User: The target is a discoidin domain-containing protein from the Terrabacteria group.

Target sequence: MSFKTFTSANAATCGTTNVALHRPTTVSSLENDTLSASNAVDGKANTRWSSAFSDAQWIQVDLGKALSVCGISLDWEAAYGKAYQLQISNDAKTWQTIYSTSNGAGNAEKLTVSGNGRYIRMQGIKRGTPYGYSLFELQAYTTVSSS

Starting minibinder: NPNEAARRREERRRRAEAEMMQEHRELMAMAQQIMNSDMSIDEFERQIRQYQARVLRMAERFQDVPNLPPVLAQLHQMHERLRRRLRRMRRAAQ

In silico complex, binder last:
């Protein structure tokens, strides 16, 4: 239920096309080999990525080019992030935080953000369970011009 | 006496591991009971939250036991199955 963003909505509309779908995805770790990175971006609500069981885990999606990201949707499995950041980057080395929480609720979180970049990353800070982090889906949406 | 101290450490480790495995069996049984129950959506969700809280306490209690991670992986698998059933129950109620 929390909308923890500092986005501008003045001139831009956030589109409904998931630009993370089937994009190259890397992760810090896997709980096991069947819970792979691509499961978080395959558009299937019943497949998932799952990390090893520690707080400092991440998942990163290469959007292919710099895009103006206005929304990120996280469909958490039981192993949710209590504290985490969403980050954006052009080189996957220098990261700008576009969303931060210490009160992640799990389940489906639909987040309004604002950032421009090629790569997006969910950086775990504190797990909400003794497992790791696990996502059925990570989706990203971009601004669309109405002019 | 170094030999006695080593034996006491091994004994404590064996006891902790045995206690962890007992709690693991009880949590697996709890999850199976929830899965097999005929209950409302609200009650099912409440039972899942109780399972999660108990797994958390077990993980904190046994954080130094070396074989905790594979036990947690089994409990995680059961947790996901319970939540999958909850999602199906919610869809059926729409």
């Amino acid at each position: 239920m929390s909308f923890k963003t500092f986005t501008s909505a003045n001139a831009a509309t956030c589109g409904t096309t998931n630009v993370a779908l089937h994009r190259p995805t890397t992760v810090s770790s896997l709980e096991n080999d069947t819970l792979s990175a691509s499961n978080a971006v395959d558009g299937k609500a019943n497949t998932r990525w799952s990390s090893a069981f520690s707080d400092a885990q991440w998942i990163q999606v290469d959007l292919g080019k710099a895009l103006s990201v206005c929304g990120i949707s996280l469909d958490w499995e039981a192993a949710y992030g209590k504290a985490y950041q969403l980050q954006i980057s052009n080189d996957a080395k220098t990261w700008q935080t576009i969303y931060s929480t210490s009160n992640g609720a799990g389940n489906a979180e639909k987040l309004t953000v604002s950032g421009n970049g090629r790569y997006i990353r969910m950086q775990g800070i504190k797990r909400g369970t003794p497992y790791g982090y696990s996502l059925f889906e990570l989706q990203a949406y971009t601004t669309v011009s109405s002019s | 006496n170094p030999n006695e101290a080593a034996r006491r450490r091994e004994e404590r480790r064996r006891r902790a591991e045995a206690e962890m495995m007992q709690e693991h069996r009880e949590l697996m049984a709890m999850a199976q009971q929830i899965m097999n129950s005929d209950m409302s959506i609200d009650e099912f969700e409440r039972q899942i939250r109780q399972y999660q809280a108990r797994v958390l306490r077990m993980a904190e209690r046994f954080q130094d036991v070396p074989n905790l991670p594979p036990v947690l992986a089994q409990l995680h698998q059961m947790h996901e199955r319970l939540r999958r059933r909850l999602r199906r129950m919610r869809r059926a109620a729409q």

Model: All structures and binding effects here are computed, and would take experiments to confirm.

User: The first trial changes binder Val55 to Met and Leu56 to Glu. What happens?

Model: In the starting design, our first reference, these second-helix residues rest on target Tyr131 and Pro130, respectively. Computed binding goes down sharply, and no reliable pose emerges. Added bulk or a charge against these rings may be responsible.

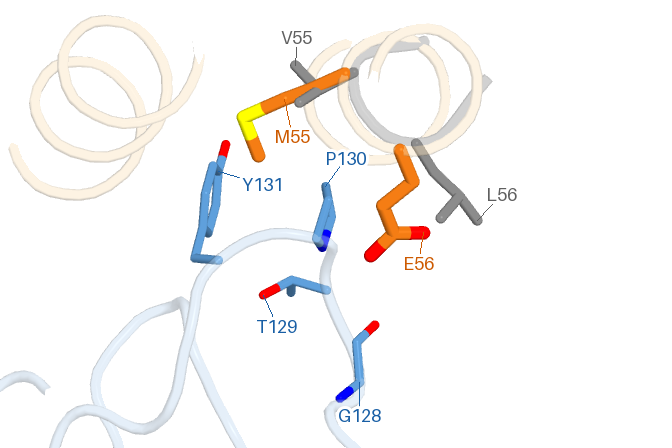
Val55 to Met and Leu56 to Glu are overlaid on the earlier pose near target Pro130 and Tyr131, with old side chains gray, new ones orange and target residues blue. Here and below, any dashes link polar atoms that lie close in one sampled model; the text follows the consensus of the predictions, so the two can differ.

User: What about Gln52 to Tyr with Arg83 to Met?

Model: Gln52 grazes target Tyr80, Gly128 and Thr129, while Arg83, on the third helix, touches target Ala78 and hydrogen-bonds to Asn107. The pair is predicted to impair binding. In an altered pose, Tyr52 meets target Pro130 and Tyr131, and Met83 has no lasting contact. Either change could be responsible.

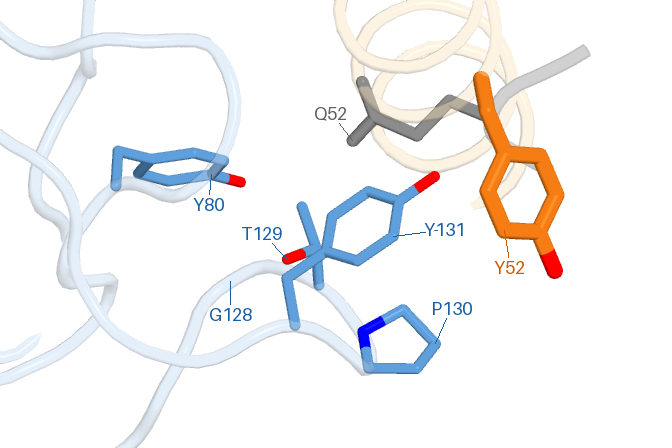
Gln52 to Tyr is shown near target Tyr80, Pro130 and Tyr131.

User: And His76 to Val with Arg84 to Asp?

Model: His76 hydrogen-bonds to target Glu31 and Glu77 and lies against Tyr131; Arg84 just brushes target Asn46. The variant underperforms badly in silico, with no dependable pose. Valine's side chain cannot make those hydrogen bonds, a plausible cause, though Asp84 may contribute.

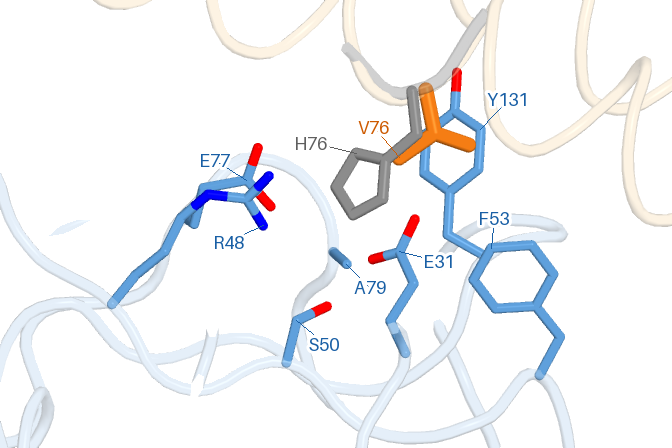
His76 to Val is overlaid on the earlier pose near target Glu31, Glu77 and Tyr131.

User: How do Ala73 to Ser and Glu80 to Asn fare?

Model: Ala73 sits against target Phe53, and Glu80 against target Arg48 and Glu77. Computed binding goes up, making this the reference. Both positions keep their partners, while Ser73 adds a hydrogen bond to target Glu31 and Asn80 to Glu77. Neutral donors probably suit this acidic patch, and removing Glu80 may ease repulsion, but neither change can be credited alone.

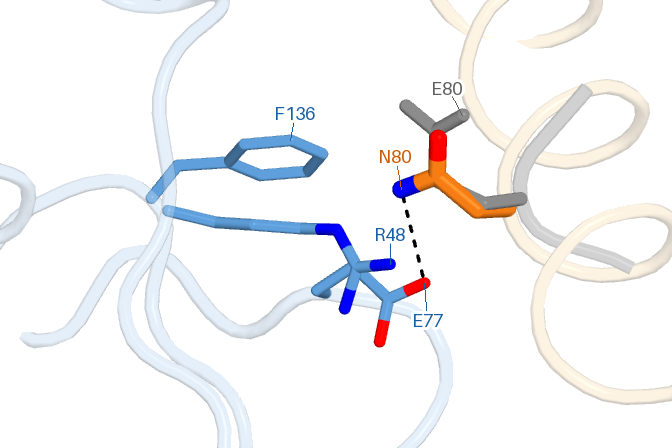
Glu80 to Asn appears beside target Arg48 and Glu77.

User: What if His76 to Val comes with Arg90 to Tyr?

Model: His76 still links target Glu31 and Glu77, and Arg90 only skims target Asn107. The combination is predicted to be very harmful, leaving no trustworthy pose. Suspicion again falls on losing the histidine.

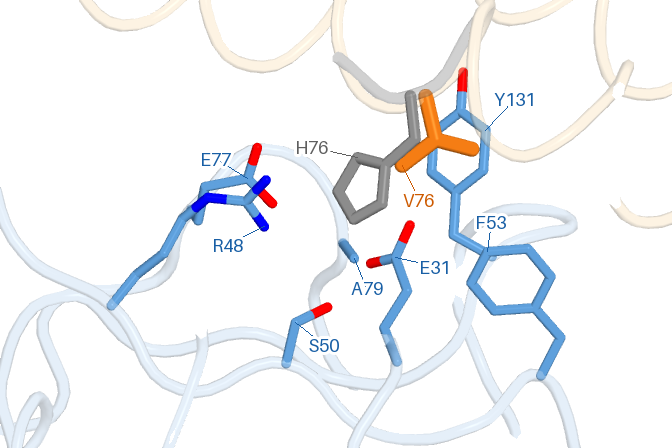
His76 to Val is placed on the reference pose among target Glu31, Arg48 and Glu77.

User: And Leu72 to Ile with His76 to Lys?

Model: Leu72 nestles against target Phe53 and Pro130, while His76 bonds to the target glutamates. Computed binding goes down steeply, and the binder cannot be placed with confidence. A positive charge may be no substitute for the histidine ring, although isoleucine's branching could also matter.

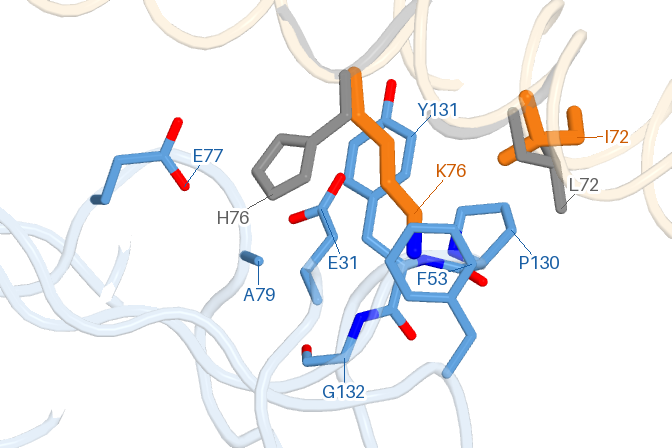
Leu72 to Ile and His76 to Lys are overlaid on the reference pose near target Glu31, Phe53, Glu77 and Pro130.

User: What do Leu75 to Val and Arg83 to Ala do?

Model: Leu75 hardly reaches target Tyr131; Arg83 contacts target Ala78 and Asn107. The pair is predicted to be harmless, and the reference stays. Val75 touches Tyr131, Ala83 retains Ala78, and binder Arg90 picks up a hydrogen bond to Asn107, perhaps compensating for the missing arginine.

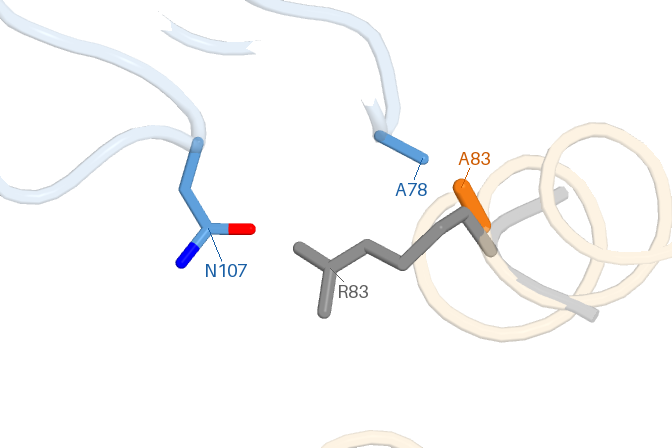
Arg83 to Ala is shown with target Ala78 and Asn107.

User: How about Leu75 to Met with Arg84 to Ser?

Model: Leu75 lies at the edge of target Tyr131, and in this reference Arg84 hydrogen-bonds to the backbone of target Asn46. Computed binding holds about level, so neither change is kept. Neither new residue has a steady target contact, and binder Arg87 loses its salt bridge to target Asp75, suggesting these polar links are dispensable.

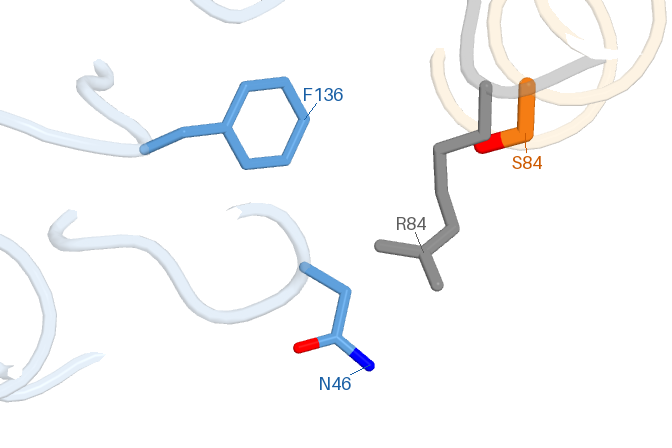
Arg84 to Ser appears near target Asn46 and Phe136.

User: And His76 to Pro with Arg90 to Lys?

Model: His76 engages target Glu31, Glu77 and Tyr131, whereas Arg90 scarcely meets target Asn107. This is predicted to impair binding severely, and no convincing pose results. Proline removes the ring's hydrogen bonding and may distort the helix, making it the likelier cause.

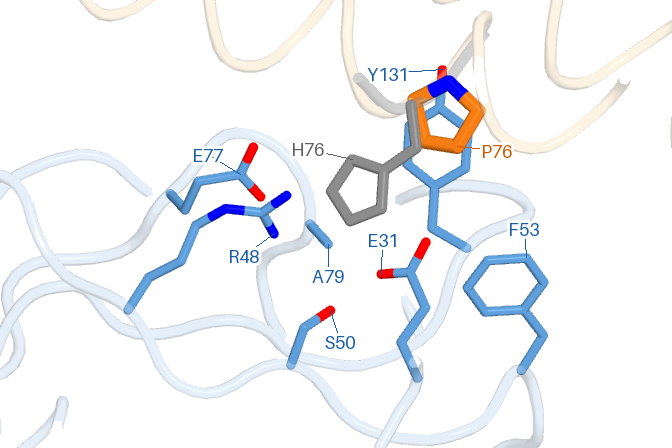
His76 to Pro is superimposed on the reference pose near target Glu31, Glu77 and Tyr131.

User: What does Leu56 to Phe do alone?

Model: Leu56 leans on target Pro130. The variant performs about like the reference in silico and is not adopted. Phe56 covers the same proline, though binder Val55 loses touch with it. Either nonpolar side chain seems adequate.

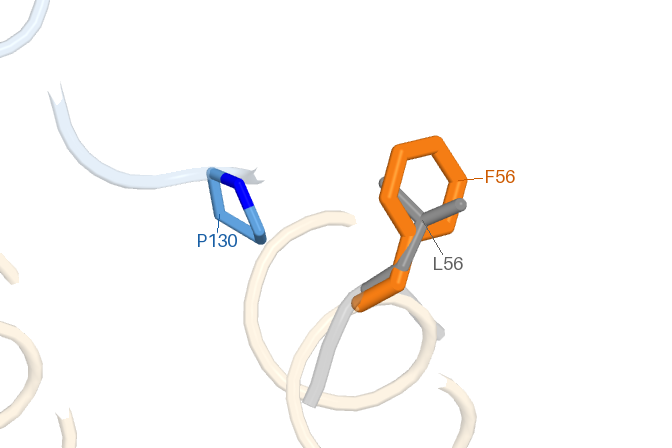
Leu56 to Phe is shown beside target Pro130.

User: What about Gln52 to Ile with Ser73 to Arg?

Model: Gln52 lightly touches target Tyr80, Gly128 and Thr129; Ser73 bonds to target Glu31 and rests on Phe53. Computed binding goes down greatly. Ile52 contacts target Thr129 and Tyr131, and Arg73 presses on Glu31 and Phe53, but binder His76 loses its bond to Glu31 and binder Val55 leaves Tyr131. Arginine may crowd the histidine's site, though its effect is not isolated.

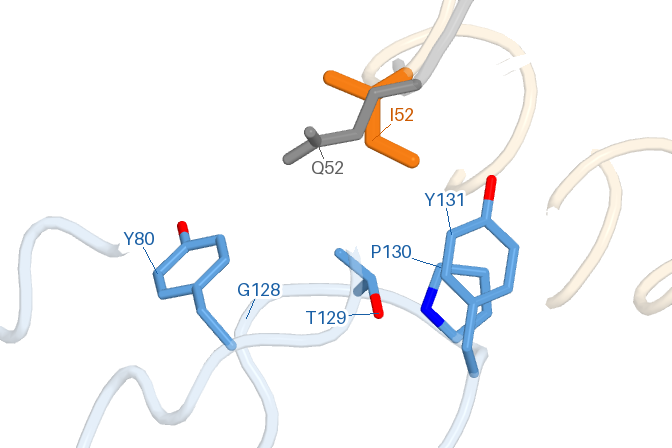
Gln52 to Ile appears near target Thr129 and Tyr131.

User: And Leu72 to Gln with Arg84 to Gly?

Model: Leu72 spans target Phe53 and Pro130, and Arg84 bonds to the target's Asn46 backbone. The pair is predicted to be harmful. Gln72 keeps Phe53 and hydrogen-bonds to the Pro130 backbone, Gly84 has no stable contact, and binder Ala59 leaves Pro130. Poorer nonpolar packing or a helix loosened by glycine could explain it.

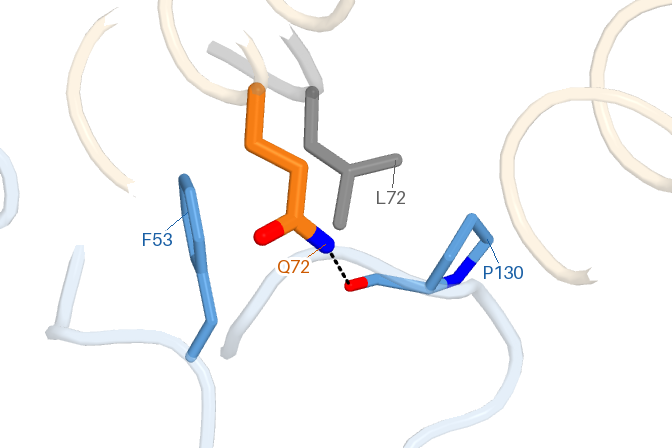
Leu72 to Gln is shown with target Phe53 and Pro130.

User: How does Leu75 to Gln fare?

Model: Leu75 makes only glancing contact with target Tyr131. The variant underperforms by a wide margin in silico. Gln75 is equally peripheral, yet binder His79 loses its hydrogen bond to Tyr131, and binder Arg87 leaves target Asp75 and Phe136. Since variants carrying valine or methionine are tolerated, a nonpolar residue here may help position the helix.

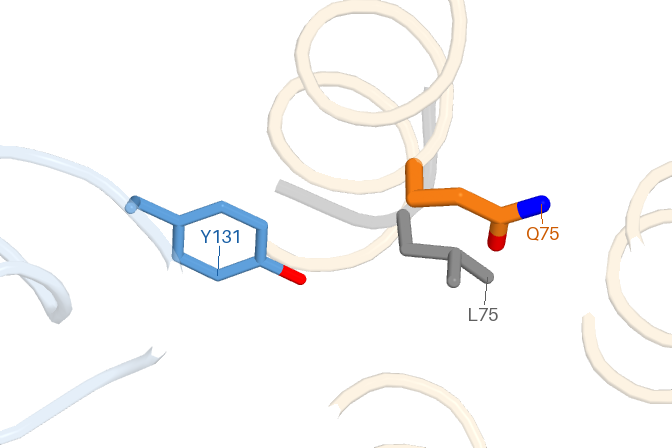
Leu75 to Gln appears beside target Tyr131.

User: And Arg90 to Leu?

Model: Arg90 sits on the fringe, by target Asn107. Computed binding is essentially unchanged, and the reference stands. Leu90 finds no lasting partner, so this position probably contributes little.

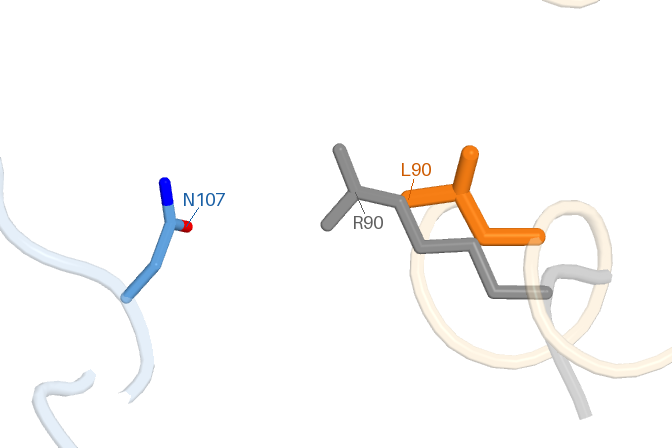
Arg90 to Leu is shown near target Asn107.

User: What happens with His76 to Arg?

Model: His76 bonds to target Glu31 and Glu77 while touching Tyr131. The change is predicted to be strongly harmful. Arg76 forms salt bridges with both glutamates but approaches the target's positive Arg48. The pose shifts, and binder Val55 and Leu56 come away from target Pro130. The site seems to need histidine's shape and hydrogen bonding more than extra charge.

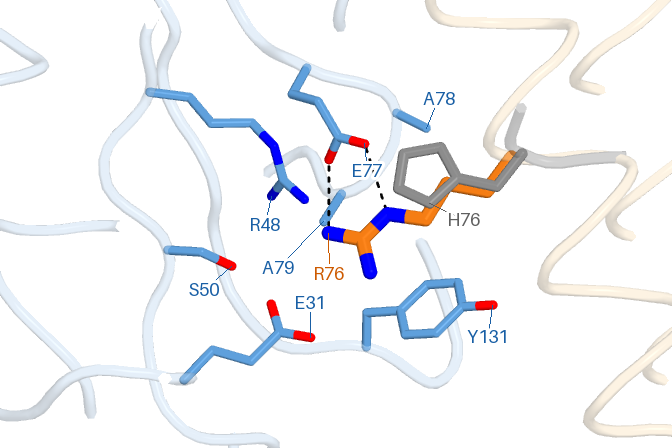
His76 to Arg is shown near target Glu31, Arg48 and Glu77, with the old binder overlaid on the new pose.

User: What about Arg84 to Leu?

Model: Arg84 hydrogen-bonds to the backbone of target Asn46. The change is predicted to improve binding and joins the reference. Leu84 settles against target Asn46 and Phe136, and binder His76 gains a hydrogen bond to target Arg48. Leucine probably helps by covering the aromatic ring, which serine and glycine do not.

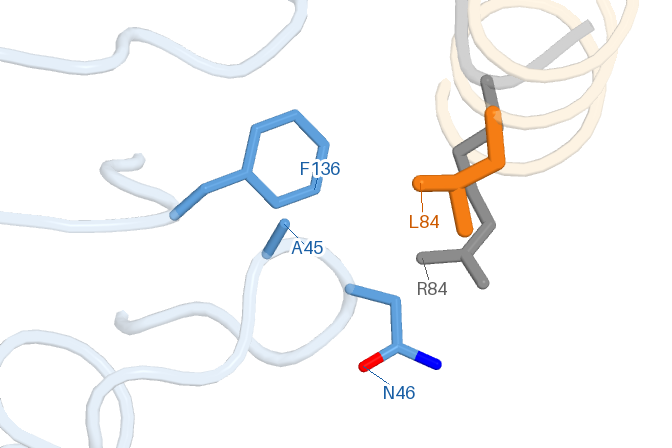
Arg84 to Leu appears with target Ala45, Asn46 and Phe136.

User: Which design is best overall, and what does this target want?

Model: The best carries Ala73 to Ser, Glu80 to Asn and Arg84 to Leu. It far outperforms the start in silico, with a confidently predicted interface.

Final sequence: NPNEAARRREERRRRAEAEMMQEHRELMAMAQQIMNSDMSIDEFERQIRQYQARVLRMAERFQDVPNLPPVLSQLHQMHNRLRLRLRRMRRAAQ

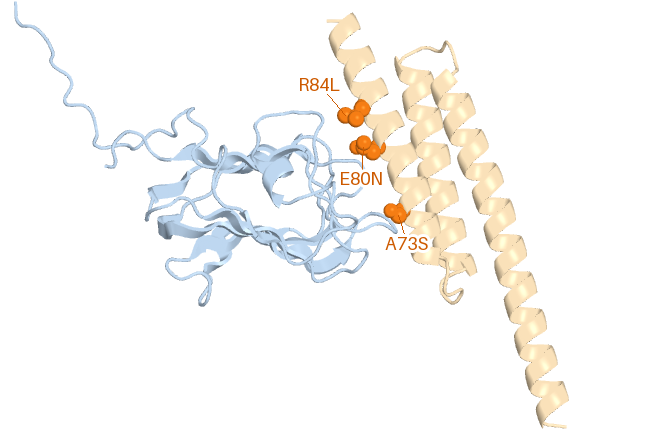
The whole final complex shows the target in pale blue and the binder in pale orange, with side chains that differ from the start as orange spheres.

The predictions favor keeping binder His76 among target Glu31, Arg48, Glu77 and Tyr131, flanked by the neutral hydrogen-bonding pair Ser73 and Asn80. They favor nonpolar binder residues at 55, 56, 59 and 72 over target Phe53, Pro130 and Tyr131, leucine at 84 against target Phe136, and nonpolar support at 75. Binder His79 and Arg87 also line the interface, though no trial changes them, while 83 and 90 appear more forgiving.

The predictions argue most clearly against replacing His76 or putting glutamine at 75. With less certainty, because these come in paired changes, they also discourage a negative charge at 56, a polar residue at 72 and a bulky one at 73.